# Nanobody design against a Pseudomonas acyltransferase

Target, a Pseudomonas acyltransferase: MRALEDIFNISNGVNMGALDVKDTGLNNFVQTEGVKLAGNNIVEMSGQNNRLIIAPGVTLKGVVIKISANNSTVILEAGVRFSGHILVKHGFENSVSIGADTTVGGARIICSEGSSVTIGKDCMLSNGIEIRSTDSHPILNLIGERINPAANVVIGDHVWLAAHVSILKGARIGSNSIVGTRSVVSSSFQQGNEAIAGNPARIVRSGVTWDREHLG

Starting nanobody (both chains numbered sequentially): QVQLQESGGGLVQAGGSLTLSCAVSGLTSYIKSMGWFRQAPGKEREFVAAIYTFFGLTYYTDSVKGRFTISRDNAKNTVFLQMNSLKPEDTAVYYCAANERANLYKFRSASGYDYWGQGTQVTVSS

All structures and outcomes here were predicted by computation and assessed at the interface, not measured.

1. The first design carried Y30M in CDR1. The binder's Tyr30 had touched target Val154, Gly156, Gly174 and Gln190 and hydrogen-bonded to the Ile173 and Gly174 backbone. Predicted binding was about the same, so the starting nanobody remained the working design. Methionine kept only the Val154 and Gly156 contacts, suggesting that the hydrogen bonds brought little net benefit.

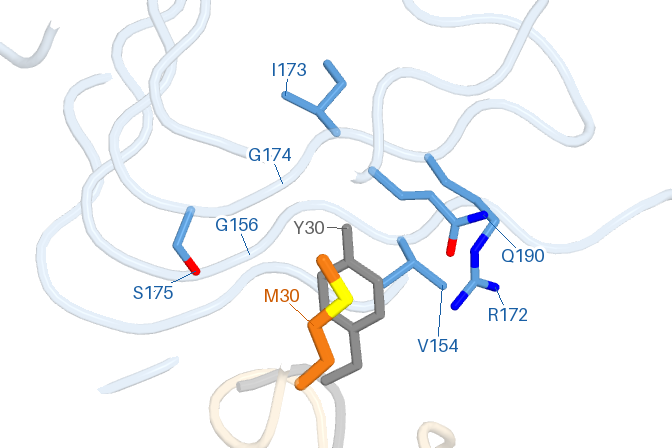
Y30M near target Val154, Gly156 and Gly174, with the old side chain gray, the new one orange and target residues blue. These views use one predicted model apiece and draw its polar contacts as dashes; the description keeps to bonds found in a majority of the models.

2. Next came K32F+F54K+E100Y+F107W. Binder Lys32 and Glu100 had formed salt bridges with target Glu77 and Arg172 respectively, while Phe54 touched Ile75 and Glu77, and Phe107 touched Leu4 and Phe8. This was a far poorer predicted binder. It could not be placed reliably on the target, and no single replacement could be blamed.

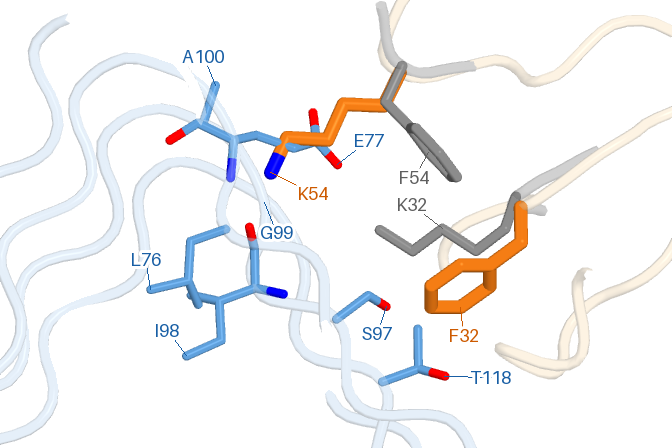
K32F and F54K laid onto the earlier design's pose, near target Glu77, Ser97 and Thr118.

3. Y59I replaced a CDR2 tyrosine lying against target Leu4 and Glu5. Predicted binding was weaker. The new contacts were uncertain, but a short, branched side chain may have covered this helix less well than a broad ring.

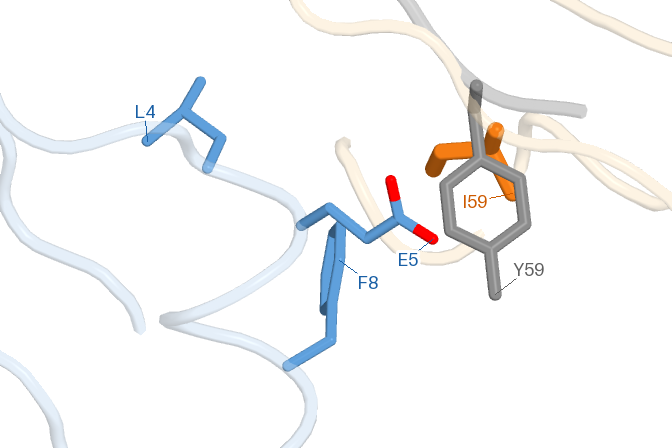
Y59I beside target Leu4, Glu5 and Phe8.

4. S29D changed a CDR1 serine that touched target Asp157 and hydrogen-bonded to Ser175. It was predicted to improve binding greatly and entered the working design. Aspartate kept both contacts, despite bringing two negative charges together. Elsewhere, binder Thr58 gained a hydrogen bond to the target's Met1 backbone, and several packing contacts shifted. The local contacts did not explain the gain.

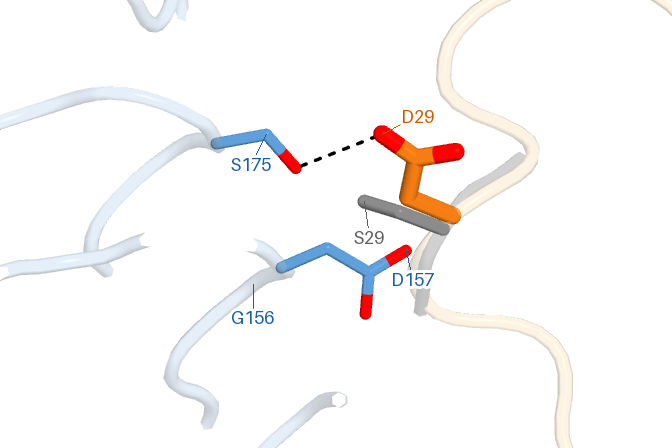
S29D beside target Gly156, Asp157 and Ser175.

5. Y30F removed the hydroxyl from binder Tyr30, which touched target Val154, Gly156 and Arg172 and hydrogen-bonded to the Ile173 and Gly174 backbone. The replacement was computed to be favorable and was kept. Phenylalanine lost those bonds but lay against all these residues and Gln190. Burying a hydroxyl costs it its bonds to water, so a plain ring may have suited this patch better.

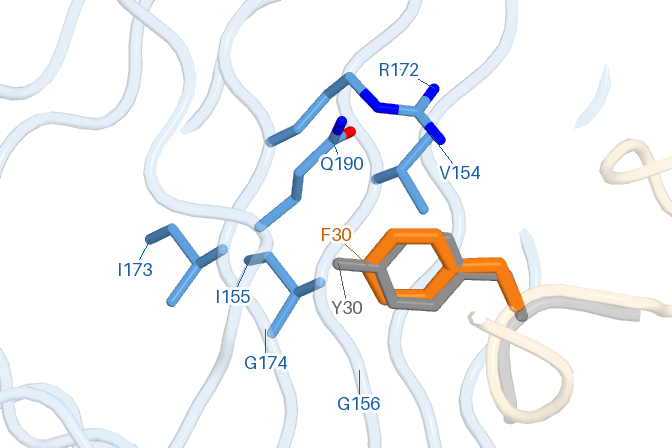
Y30F among target Val154, Arg172, Ile173 and Gly174.

6. This design combined L27N+F54L+A102G+L104K. Binder Leu27 had touched target Gln190, Phe54 had met Ile75 and Glu77, and Ala102 had grazed the strands around Ser95. Binder Leu104 had rested against target Arg51 and Thr73. Predicted binding was much weaker, with no dependable placement. Burying a charge at position 104 was one possible cause.

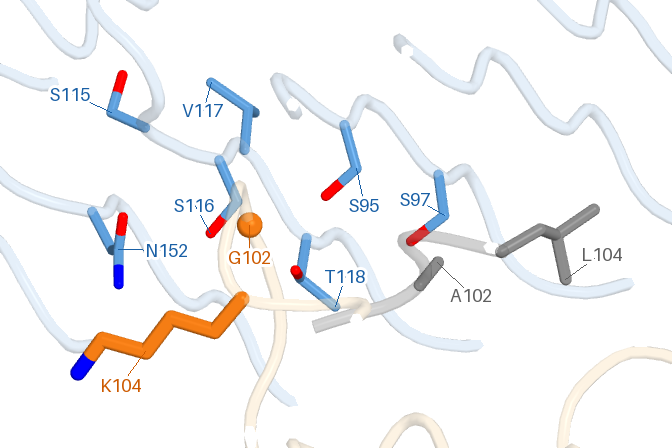
L104K and A102G laid onto the earlier design's pose, near target Ser95, Ser97 and Thr118.

7. F55E+R101A+A102I+Y105F altered CDR2 and CDR3. Binder Phe55 had touched target Ile53, Ala55 and Ile75, Arg101 had touched Ser116, and Ala102 had made only glancing contact. Binder Tyr105 had met target Asn71 and hydrogen-bonded to Arg51 and the Asn49 backbone. The result was a better predicted binder and became the working design. Glu55 formed a salt bridge with target Arg2, while Ala101 made little contact. Ile102 reached target Ile75 and Ser97, its backbone bonding to Ser95, and Phe105 met target Phe8, Arg51, Asn71 and Ser72. Fuller packing and the new charge pair may both have helped, but their effects were not separated.

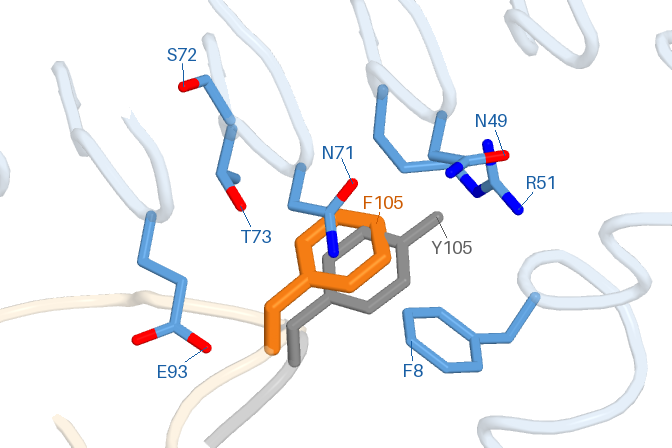
Y105F among target Phe8, Asn49, Arg51 and Asn71.

8. F30V+E55F+Y59R+L104S changed the binder's ring near target Val154, its salt bridge to Arg2, and two side chains touching target Leu4. The combination was computed to be strongly unfavorable. No reliable complex emerged, though smaller side chains at 30 and 104 plausibly gave up nonpolar contact.

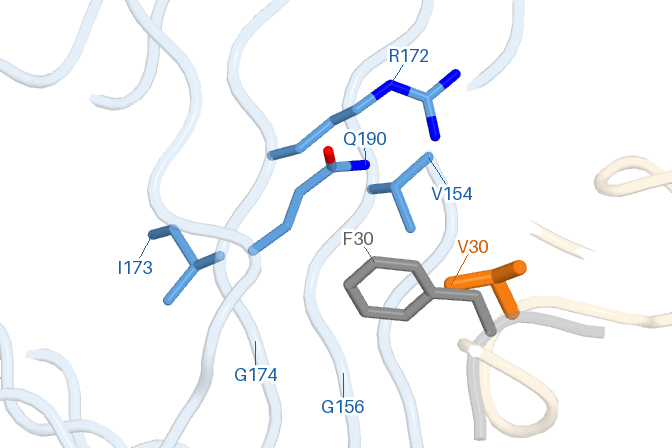
F30V near target Val154, Arg172 and Gln190.

9. The next design carried F30Y+K32R+Y59D+F105L. In that order, the old residues had touched the target's Val154 patch, Thr118, Leu4 and Glu5, and the site around Phe8 and Arg51. Predicted binding was far weaker. Tyr30 regained its hydrogen bonds and Arg32 paired with target Asp157, but Asp59 lost target Glu5, and Leu105 lost Phe8 and Ser72. The added polar contacts apparently could not offset poorer packing.

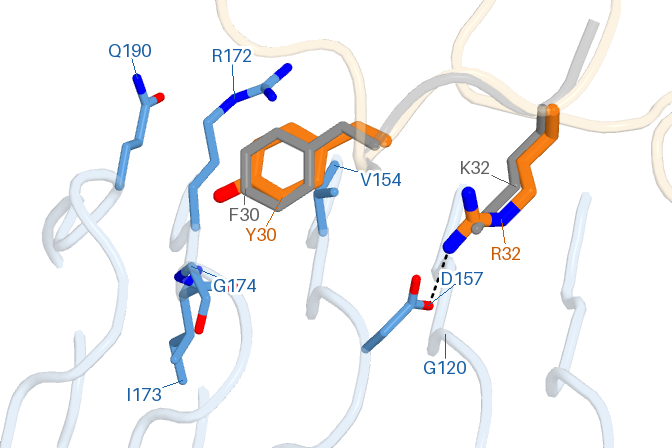
F30Y and K32R near target Val154, Asp157 and Gly174.

10. N99A replaced a CDR3 asparagine with no persistent target contact. Predicted binding was essentially unchanged, and the working design kept Asn99. Alanine also made no lasting contact, although binder Lys106 lost a hydrogen bond to the target's Gly114 backbone.

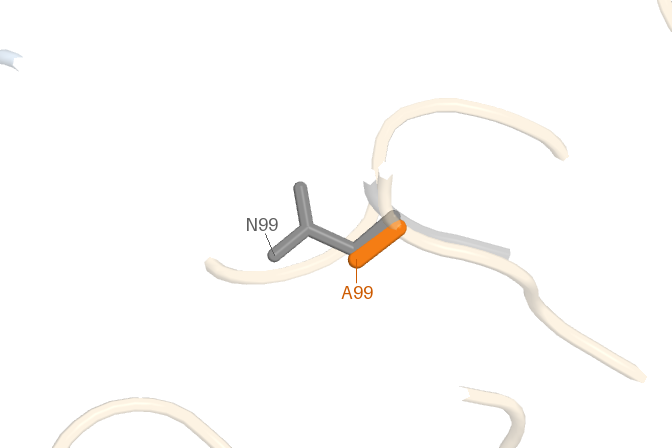
N99A, with no target residue near enough to draw.

11. I102R changed the CDR3 isoleucine that lay against target Ile75 and Ser97. It was predicted to impair binding severely. The bound arrangement was uncertain, but a site that had accepted alanine and isoleucine probably could not accommodate a long, charged side chain.

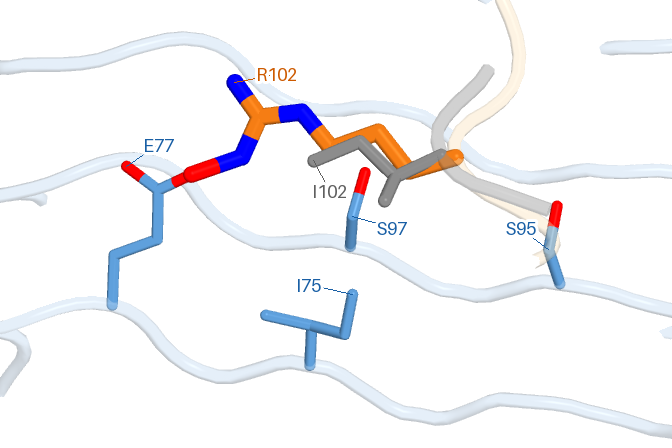
I102R near target Ile75, Glu77, Ser95 and Ser97.

12. K32Y replaced a CDR1 lysine touching target Thr118. This design was a much poorer predicted binder. Tyrosine still touched Thr118, while binder Thr58 lost a backbone hydrogen bond with target Arg2. These small differences did not readily explain so large an effect.

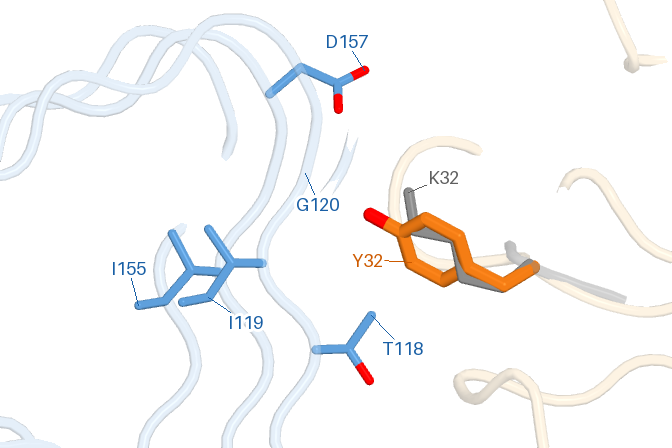
K32Y beside target Thr118, Gly120 and Asp157.

13. F54L+L104M+F105R+Y115T came next. Binder Phe54 had covered target Ile53, Ile75 and Glu77, Leu104 and Phe105 had both touched target Phe8 and Arg51, and Tyr115 had only brushed Arg172. The set was computed to be highly unfavorable, and its position on the target was unresolved. Repulsion between binder Arg105 and target Arg51 may have contributed.

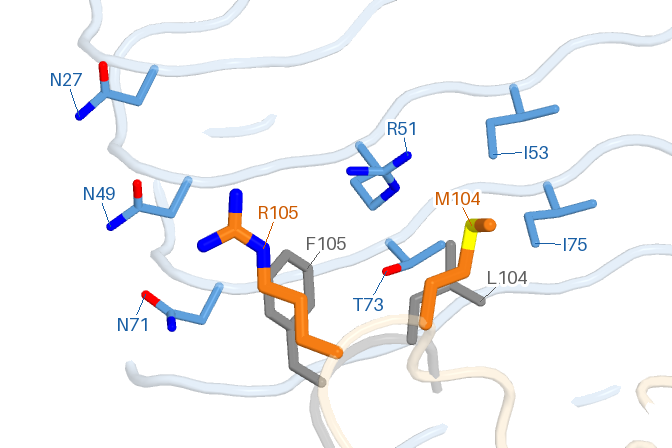
L104M and F105R near target Arg51, Asn71 and Thr73.

14. F30W enlarged the binder's ring on the target patch spanning Val154, Gly156 and Arg172 to Gly174. Predicted binding was weaker. Tryptophan lost Gly156 but kept the other contacts, suggesting that the larger ring sat less snugly.

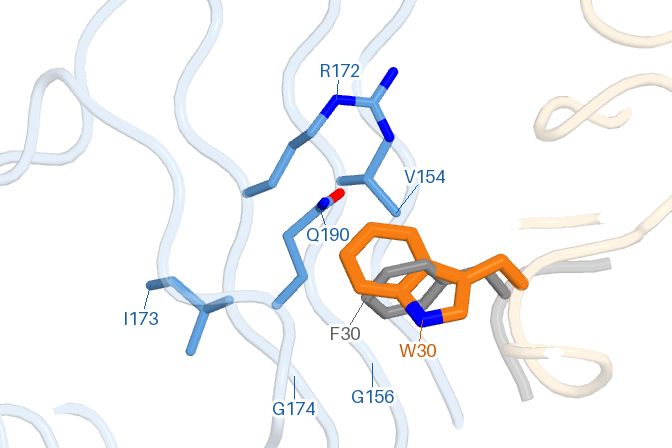
F30W among target Val154, Gly156, Arg172 and Gln190.

15. This design carried G56I+T58E+Y59R+F105S. Binder Gly56 had skimmed the target's N-terminus, Thr58 had made backbone hydrogen bonds with Arg2 and Leu4, and Tyr59 had touched Leu4 and Glu5. Binder Phe105 had occupied the site around target Phe8. The combination was predicted to impair binding. The new CDR2 residues made no stable contacts, the Glu55 salt bridge disappeared, and Ser105 touched only target Asn71. CDR2 appeared to have loosened from the N-terminus.

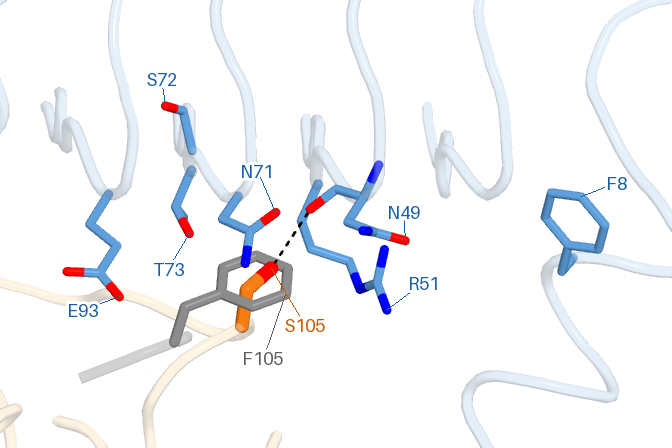
F105S near target Phe8, Arg51 and Asn71.

16. R108K exchanged a CDR3 arginine that had no consistent target contact. It was computed to be roughly neutral and was not kept. Lysine preserved the charge and likewise formed no lasting contact, probably leaving the interface undisturbed.

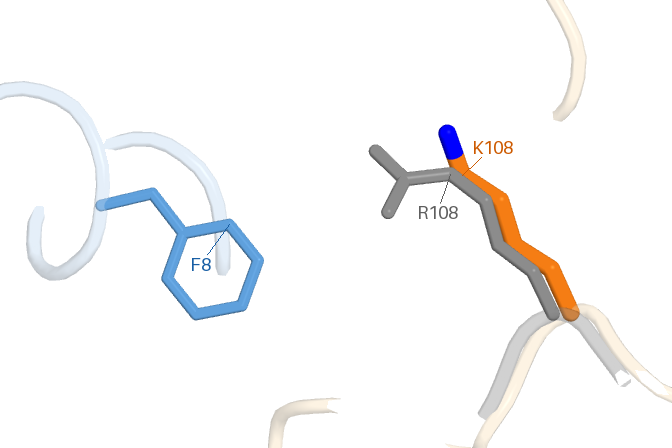
R108K with target Phe8.

17. L27Q+K32R+Y59L+F105D replaced binder residues touching, respectively, target Gln190, Thr118, Leu4 and Glu5, and the Phe8 site. Predicted binding was much weaker. Gln27 hydrogen-bonded to the target's Gln190 backbone, and Arg32 and Asp105 formed salt bridges with target Asp157 and Arg51. However, Leu59 lost target Glu5, and Asp105 lost Phe8 and Ser72. As in design 9, new charge pairs seemed a poor substitute for aromatic packing.

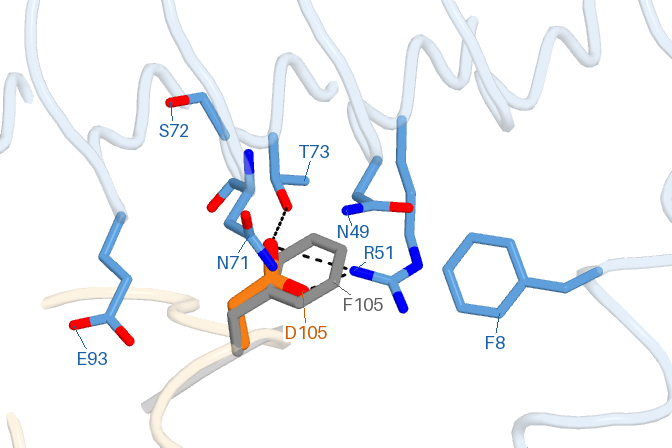
F105D near target Phe8, Arg51 and Asn71.

Design 7 was the best overall. It carried S29D+Y30F+F55E+R101A+A102I+Y105F and was a far better predicted binder than the starting nanobody.

Final sequence: QVQLQESGGGLVQAGGSLTLSCAVSGLTDFIKSMGWFRQAPGKEREFVAAIYTFEGLTYYTDSVKGRFTISRDNAKNTVFLQMNSLKPEDTAVYYCAANEAINLFKFRSASGYDYWGQGTQVTVSS

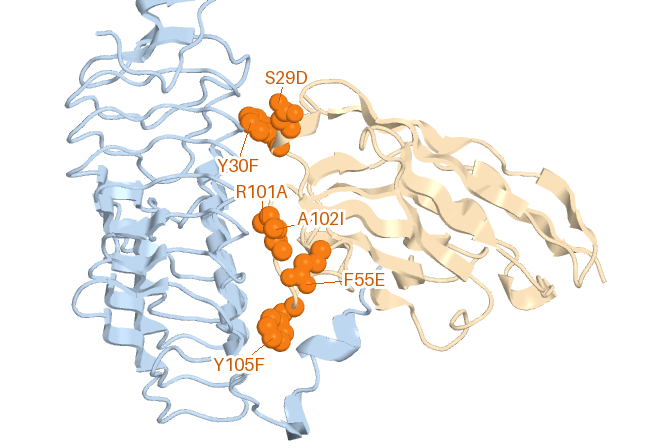
The final complex, with the target pale blue, the binder pale orange and side chains that differ from the start as orange spheres.

In the binder's CDR1, the predictions favored Asp29 beside target Ser175, phenylalanine at 30 on the Val154 patch, and lysine over tyrosine at 32. In CDR2, they favored tyrosine over isoleucine at 59, against target Leu4 and Glu5. In CDR3, they favored nonpolar isoleucine over arginine at 102, against target Ile75. Single replacements supported each of these preferences.

Less certainly, because these positions changed only in groups, the predictions favored an acidic residue at binder position 55 facing target Arg2, and retaining Glu100 opposite target Arg172. The same held for the binder's hydrophobic Phe54, Leu104, Phe105 and Phe107, which covered the target's N-terminal helix and neighboring strands. Binder positions 99 and 108 tolerated the replacements tried. The predictions argued against enlarging the ring at 30, putting charges in the nonpolar CDR3 positions, or trading the rings at 59 and 105 for extra polar contacts.